We begin with an antibody Fv, a paired heavy-chain and light-chain variable domain, modelled against an Rrf2 family transcriptional regulator. Every structure and binding effect you will meet is computed rather than measured, and could be mistaken.

Here is the target: MLSNSSKYAIKGVLYLALNSDEDHKIMVRDIFDAVHVPEAYLAKLLQELSKKGVISSMRGPKGGFYLSEEDRKGTLMDIVRVIDGEKRVHSCVMGSRSCDVDNPCVLHKHVGDATSNFIKVLEQTTILDLIEGKRDVEEFFPS

And here is the starting design: VH: QITLKESGPTLVKPTQTLTLTCTFSGFTISDDLIEASWIRQPPGKALEWLASILLEYFKTYNPSLKSRLTVTKDTSKNQVVLTMTNMDPVDTATYYCARGRHFLFDYWGQGTLVTVSS VL: DIQMTQSPSSLSTSVGDRVTITCRASQDIDKRLAWYQQKPGKAPKLLIYDASKLQSGVASRFSGSGSGTDFTFTISSLQPEDVATYFCQQSRSSRLTFGQGTKLEIK

In silico complex, binder last:
Amino acid sequence: MLSNSSKYAIKGVLYLALNSDEDHKIMVRDIFDAVHVPEAYLAKLLQELSKKGVISSMRGPKGGFYLSEEDRKGTLMDIVRVIDGEKRVHSCVMGSRSCDVDNPCVLHKHVGDATSNFIKVLEQTTILDLIEGKRDVEEFFPS
Amino acid sequence: QITLKESGPTLVKPTQTLTLTCTFSGFTISDDLIEASWIRQPPGKALEWLASILLEYFKTYNPSLKSRLTVTKDTSKNQVVLTMTNMDPVDTATYYCARGRHFLFDYWGQGTLVTVSS
Amino acid sequence: DIQMTQSPSSLSTSVGDRVTITCRASQDIDKRLAWYQQKPGKAPKLLIYDASKLQSGVASRFSGSGSGTDFTFTISSLQPEDVATYFCQQSRSSRLTFGQGTKLEIK
Repeated sequence: MLSNSSKYAIKGVLYLALNSDEDHKIMVRDIFDAVHVPEAYLAKLLQELSKKGVISSMRGPKGGFYLSEEDRKGTLMDIVRVIDGEKRVHSCVMGSRSCDVDNPCVLHKHVGDATSNFIKVLEQTTILDLIEGKRDVEEFFPS
Repeated sequence: QITLKESGPTLVKPTQTLTLTCTFSGFTISDDLIEASWIRQPPGKALEWLASILLEYFKTYNPSLKSRLTVTKDTSKNQVVLTMTNMDPVDTATYYCARGRHFLFDYWGQGTLVTVSS
Repeated sequence: DIQMTQSPSSLSTSVGDRVTITCRASQDIDKRLAWYQQKPGKAPKLLIYDASKLQSGVASRFSGSGSGTDFTFTISSLQPEDVATYFCQQSRSSRLTFGQGTKLEIK
């Protein structure tokens, strides 16, 4: 399961992928309603992604956030790693608090297999794949 | 050829709920991640944006109408559905569905006139 | 929200005349402005985007200019098939807003 911060970040990135490019930079104030994320929080997420090179930005009066062609080749794991960090991604997805090395349960193998498959999906799915419908975005946002 | 077609009732009584369906042809809304929108035009008046949907988690509503609107996506039927509650004669308009990127509308349906009268 | 104000509200002129319609945004929208044509009983058609870029398949007599808050739409030589309502739309914000429209008629 993705963290809420990672879900919000992916939402923001997908919205930028659909509506931005190098000629159409977007300010957070113009889109936070559509993403359903508070303005300041979305700004923090997108600033961190831009700092780490996952998405692009430009300063100044004609500035904002956007996805370049190269940015669209990035993976969902690139987003999740920036927002949640490598350790937290593996810990949260693996369910480490319910089952661990010292106290394995009978279901540990099945949880581990599902977790490994989910991590592979995150690593293999590009932003472009989602925009082109090669993978259902709703797989990552169960109701 | 990409086409959009609105369908639903043409006459609604005040207080009733309106349900309109937009059917897409020439592309699949599950295969192409496209933002679809509903826009209405009262007779002789300006266009008014109502709602947009990218995903069930990515819906935007006109703030002045938000409490009355619901937009959903039915990918199995290649459709987007608008529901508007508590209809009033002032809601009489032609209702369009449209799609596009960069906050633009490059494809529109023909529209359907919905009359609200007692 | 970004309010869009058009002028004039209506215009009557002759075939071959130059037509000018203006649109003002309530705040700076850079060049993120579109122009649509809507013929009677028909859906709107996108003519111009990013203030000045002509949509594919649109006649070259249509043009647009401006940035910031003030925008102009021009038909260089009015044709009979250009009888329509023309309106602008800001393309900056996801809270989409439209101008009130300019009804163009031929004398």

Numbering runs sequentially along each chain, not by an antibody scheme. The heavy chain covers a largely helical, hydrophobic patch. In CDR-H1, L33 rests on target I131. In CDR-H2, L54 meets target L18, while Y57 and F58 lie against target K11. CDR-H3 settles around target N19. The light chain takes a more polar stretch, including target H24, D30 and D33. This is our first working design, and each round is judged against the working design of the moment.

## Round 1: heavy-chain L54K

By the model's reckoning, the heavy-chain L54K variant is a far weaker binder than the working design. The leucine sits against target L18, one hydrophobic side chain on another. With lysine, no reliable pose emerges, so we can only infer that a charge is costly to bury here. We keep the leucine.

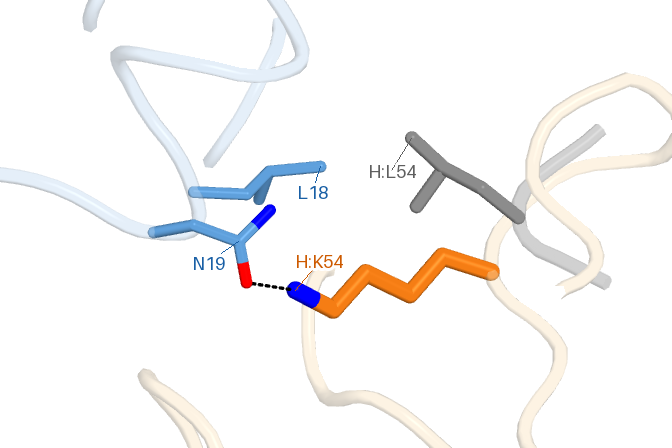
Heavy-chain L54K beside target L18 and N19, with the old side chain gray, the new one orange and the target's residues blue. The close-ups each come from a single predicted structure, whose polar contacts are dashed; the discussion ignores those that don't recur across predictions.

## Round 2: light-chain S93H

Light-chain S93H leaves predicted affinity about as it is. This CDR-L3 serine touches target D30, and histidine keeps that contact while adding a hydrogen bond. Next door, however, light-chain R92 loses its salt bridge to the same aspartate. Gains and losses may simply cancel, and the serine stays.

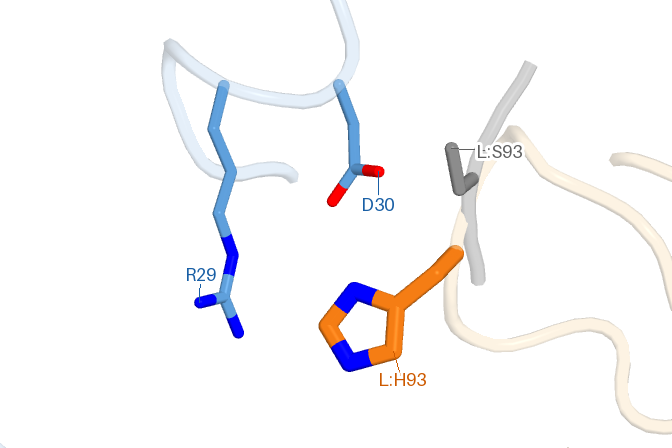
Light-chain S93H with target R29 and D30.

## Round 3: heavy-chain Y57I

What heavy-chain Y57I produces, in the prediction, is tighter binding. Tyrosine lies against target K11 and F141, and so does isoleucine. The differences appear elsewhere: heavy-chain F58 now reaches target Y15, while CDR-H3 gives up some contacts around target L18 to S20. Perhaps the smaller, branched side chain preserves the packing and lets its neighbour settle in. Y57I joins the working design.

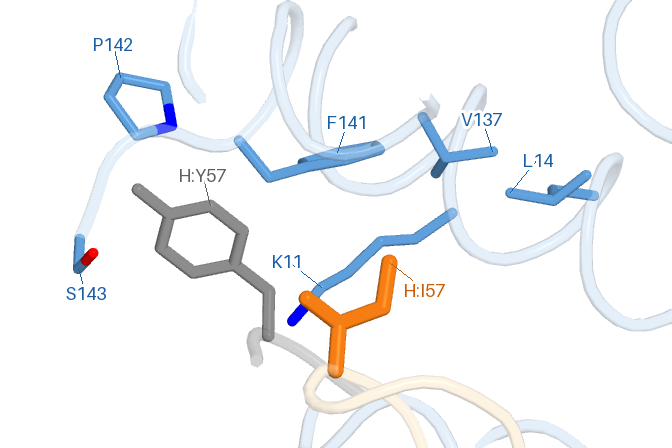
Heavy-chain Y57I among target K11, L14, V137 and F141.

## Round 4: heavy-chain L54W

If we made heavy-chain L54W, we would expect binding to be compromised. In the working design, the leucine nestles against target Y15 and L18. Tryptophan keeps both, and also touches and hydrogen-bonds to target N19. Those contacts don't explain the loss, though so large a ring may be an awkward fit. Leucine stays.

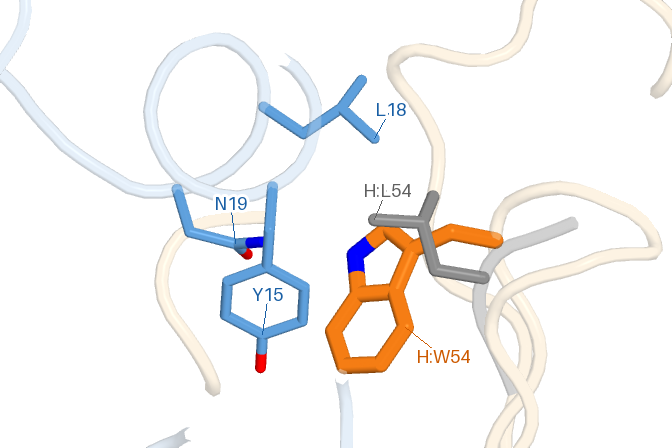
Heavy-chain L54W with target Y15, L18 and N19.

## Round 5: heavy-chain L33R and light-chain D30N

Swapped into the working design together, heavy-chain L33R and light-chain D30N greatly boost predicted binding. Arginine keeps the leucine's packing against target L18 and I131, and its side chain adds a hydrogen bond to the I131 backbone. That suits a residue with a greasy stem and a tip rich in hydrogen-bond donors.

On the light chain, asparagine touches target K62 just as aspartate does. CDR-H2 adjusts too, with the backbone of heavy-chain I57 now bonding to target K11. Because the mutations arrive together, we cannot credit either alone. Both are carried forward.

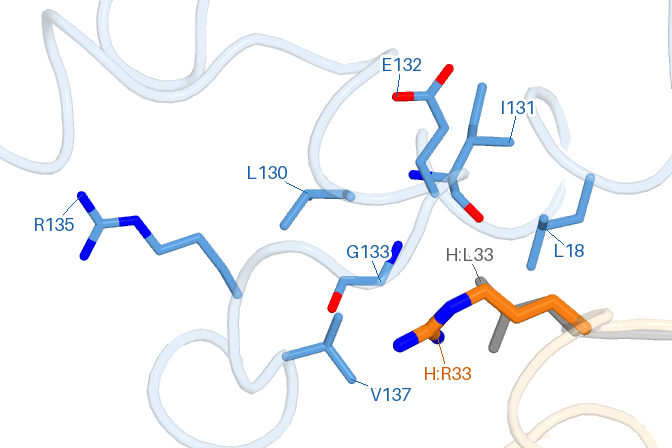
Heavy-chain L33R with target L18, I131 and their neighbours.

## Round 6: heavy-chain E35D

Heavy-chain E35D is our next case, and it severely impairs modelled binding. The glutamate only grazes target Y15 and N19, and aspartate, one carbon shorter, makes no lasting contact. Yet the pose shifts, and the hydrogen bonds from heavy-chain R33 and I57 disappear. The charge is unchanged, so glutamate's reach may help hold the loops in place. We keep it.

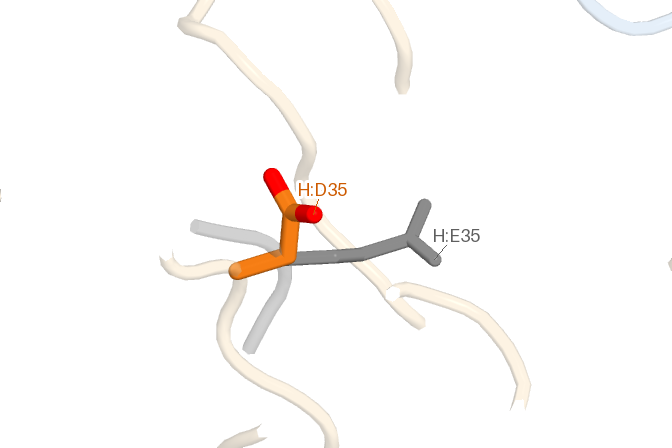
Heavy-chain E35D, with no target residue near enough to be drawn.

## Round 7: heavy-chain F58D

The model rates the heavy-chain F58D variant a much weaker binder than the working design. The phenyl ring lies among target K11, L14, Y15 and A34, and with aspartate the complex cannot be placed with confidence. A short, charged side chain presumably leaves that hydrophobic surface unfilled and pays to shed its water. Phenylalanine remains.

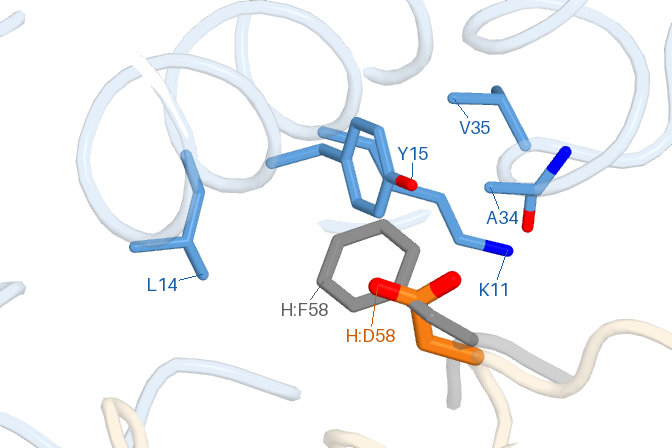
Heavy-chain F58D with target K11, L14, Y15, A34 and V35.

## Round 8: heavy-chain R101V

As for heavy-chain R101V, it sharply weakens predicted affinity. This CDR-H3 arginine donates a hydrogen bond to the backbone of target L18. Valine has neither the length nor the donor, and finds no stable contact. Heavy-chain F103 picks up some packing, but heavy-chain I57 loses its bond to target K11. The arginine looks like an anchor, and we retain it.

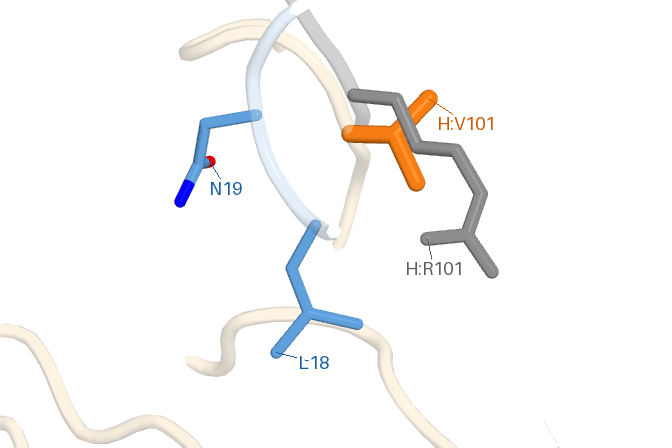
Heavy-chain R101V with target L18 and N19.

## Round 9: heavy-chain R33D

What heavy-chain R33D gives us is far weaker computed binding. Arginine lies along target L18 and I131 and bonds to the latter's backbone, whereas the aspartate variant yields no trustworthy pose. A carboxylate is probably a poor partner for hydrophobic side chains and backbone carbonyl oxygens. The working design keeps its arginine.

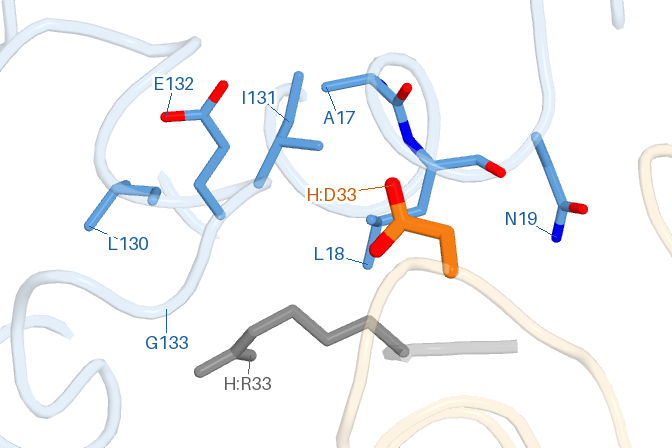
Heavy-chain R33D with target L18, I131 and surrounding residues.

## Round 10: heavy-chain F58Q

Were heavy-chain F58Q made, the prediction is that binding would be badly compromised. Glutamine replaces the ring that sits against target K11, L14, Y15 and A34, and no dependable pose results. Since glutamine is neutral, charge alone cannot account for both this result and the aspartate one. The likelier common cause is the loss of a large hydrophobic side chain, which we keep.

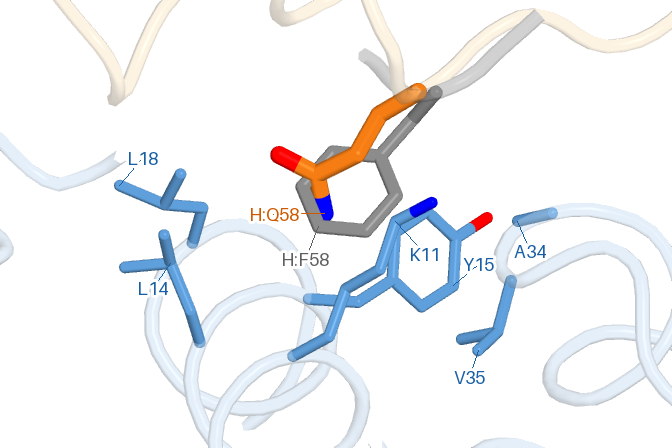
Heavy-chain F58Q among target K11, L14, Y15 and A34.

## Round 11: light-chain S93D

Placed in the working design, light-chain S93D impairs predicted binding. At this stage the serine hydrogen-bonds to target D30. Aspartate puts a negative charge beside that negative charge, and heavy-chain F103 also loses touch with target I26. Repulsion is a reasonable reading, and fits the earlier tolerance of histidine. Serine holds its place.

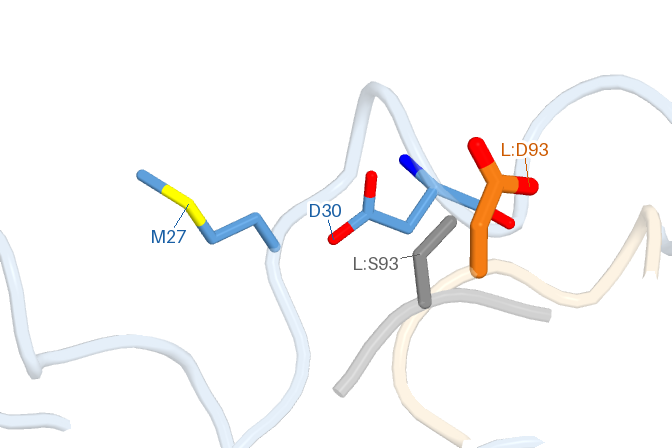
Light-chain S93D with target M27 and D30.

## Round 12: heavy-chain R33Y

Now take a look at heavy-chain R33Y, which reduces modelled binding. Tyrosine still covers target L18 and I131, and extends to G133, but the hydrogen bond to the I131 backbone is gone. The extra packing apparently does not replace what arginine offers, so the mutation is set aside.

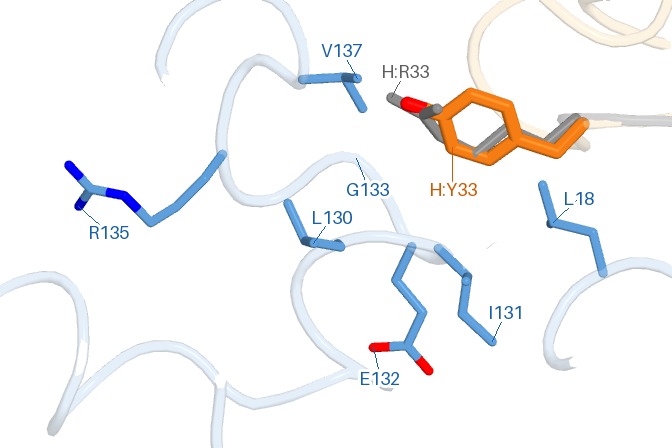
Heavy-chain R33Y with target L18, I131, G133 and their neighbours.

## Round 13: heavy-chain E35S and R101Y

By the model's estimate, the variant with heavy-chain E35S and R101Y binds far more weakly than the working design. Neither new residue holds a steady contact, so we lose the glutamate's light touch on target Y15 and N19 and the arginine's bond to target L18. The pose moves, as it does with E35D. Both positions are sensitive on their own, and we cannot divide the blame. Neither mutation is kept.

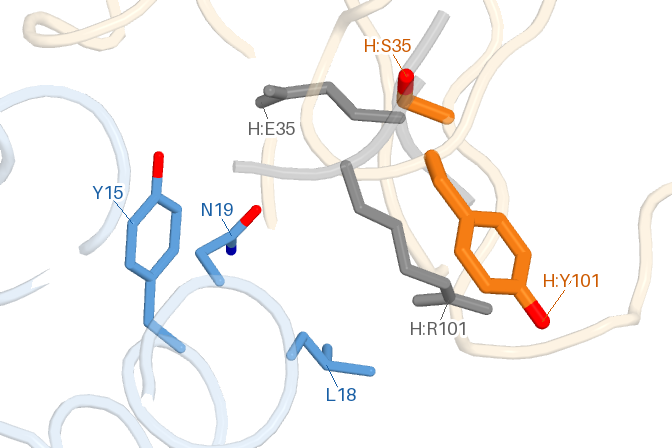
Heavy-chain E35S and R101Y with target Y15, L18 and N19.

## Round 14: heavy-chain R33S

Heavy-chain R33S lowers predicted affinity for the target. Like arginine, serine touches target L18 and I131 and bonds to the I131 backbone, so the local contacts don't explain the difference. Farther off, heavy-chain I57 loses its hold on target K11. Arginine's length or charge may matter beyond the hydrogen bond itself, and arginine stays.

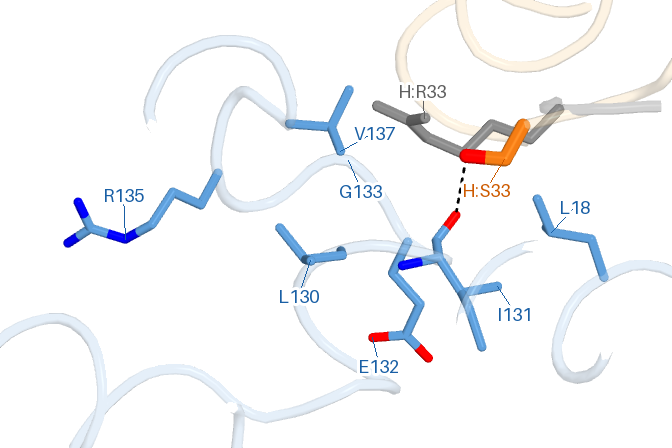
Heavy-chain R33S with target L18, I131 and nearby residues.

## Round 15: heavy-chain H102S

What heavy-chain H102S produces is weaker predicted binding. The histidine lies against target N19 and H24, while its backbone bonds to N19. Serine still touches H24 and bonds to the N19 backbone, but no longer packs against that asparagine. The ring may fill this polar site more fully, and we keep it.

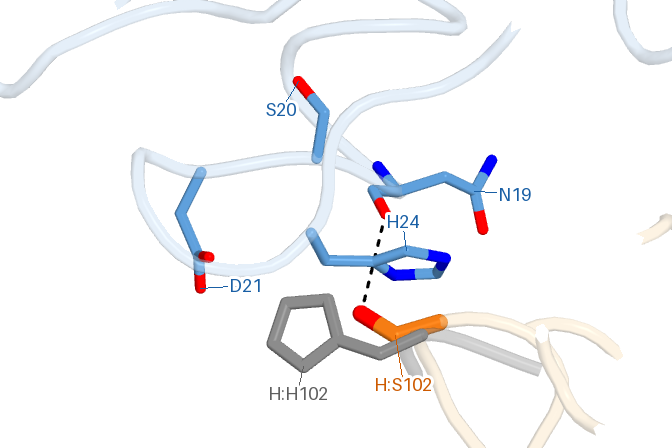
Heavy-chain H102S with target N19, S20, D21 and H24.

## Round 16: heavy-chain R33E and H102R

If heavy-chain R33E and H102R were made together, binding would be expected to suffer greatly. Glutamate only brushes target L18 and I131, without the bond to the backbone. The new arginine touches target N19 and forms a salt bridge with target D21, but lacks the histidine's H24 contact and N19 hydrogen bond. The aspartate result makes the acid a suspect, though this pair cannot isolate it. We take neither.

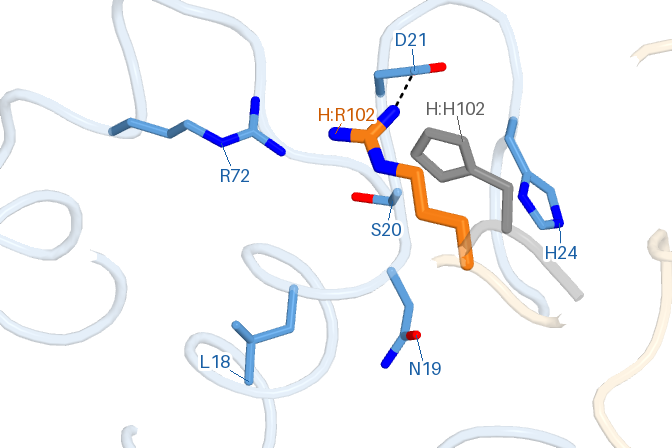
Heavy-chain H102R with target N19, D21, H24 and their neighbours.

## What this target wants

The best design in the series comes from round 5. It carries heavy-chain L33R and Y57I with light-chain D30N, and is predicted to bind far better than the start, with a confidently modelled interface.

Here is its sequence: VH: QITLKESGPTLVKPTQTLTLTCTFSGFTISDDRIEASWIRQPPGKALEWLASILLEIFKTYNPSLKSRLTVTKDTSKNQVVLTMTNMDPVDTATYYCARGRHFLFDYWGQGTLVTVSS VL: DIQMTQSPSSLSTSVGDRVTITCRASQDINKRLAWYQQKPGKAPKLLIYDASKLQSGVASRFSGSGSGTDFTFTISSLQPEDVATYFCQQSRSSRLTFGQGTKLEIK

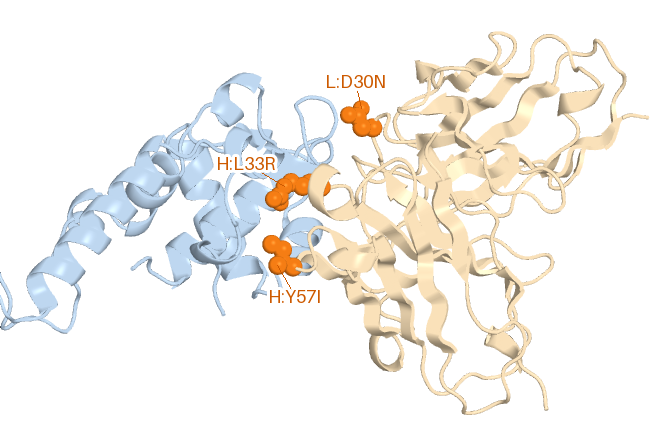
The whole final complex, with the target pale blue, the binder pale orange and the side chains that differ from the start as orange spheres.

The predictions favor a hydrophobic CDR-H2 against the target helix bearing K11, L14, Y15 and L18. On the heavy chain, that means phenylalanine at 58, leucine at 54, and isoleucine over tyrosine at 57. Around this core they favor heavy-chain arginines at 33 and 101, reaching the target backbone at I131 and L18, along with histidine at 102 and glutamate at 35, however little that glutamate touches. On the light chain, serine or histidine at 93 suits target D30, while asparagine at 30 is never tested alone.

They argue against polar replacements at heavy-chain 58, lysine or tryptophan at heavy-chain 54, acids at heavy-chain 33 or light-chain 93, and shorter side chains at heavy-chain 35, 101 or 102. Above all, they favor side chains that fit their site and preserve the surrounding interface, since an extra contact alone does not ensure better predicted binding.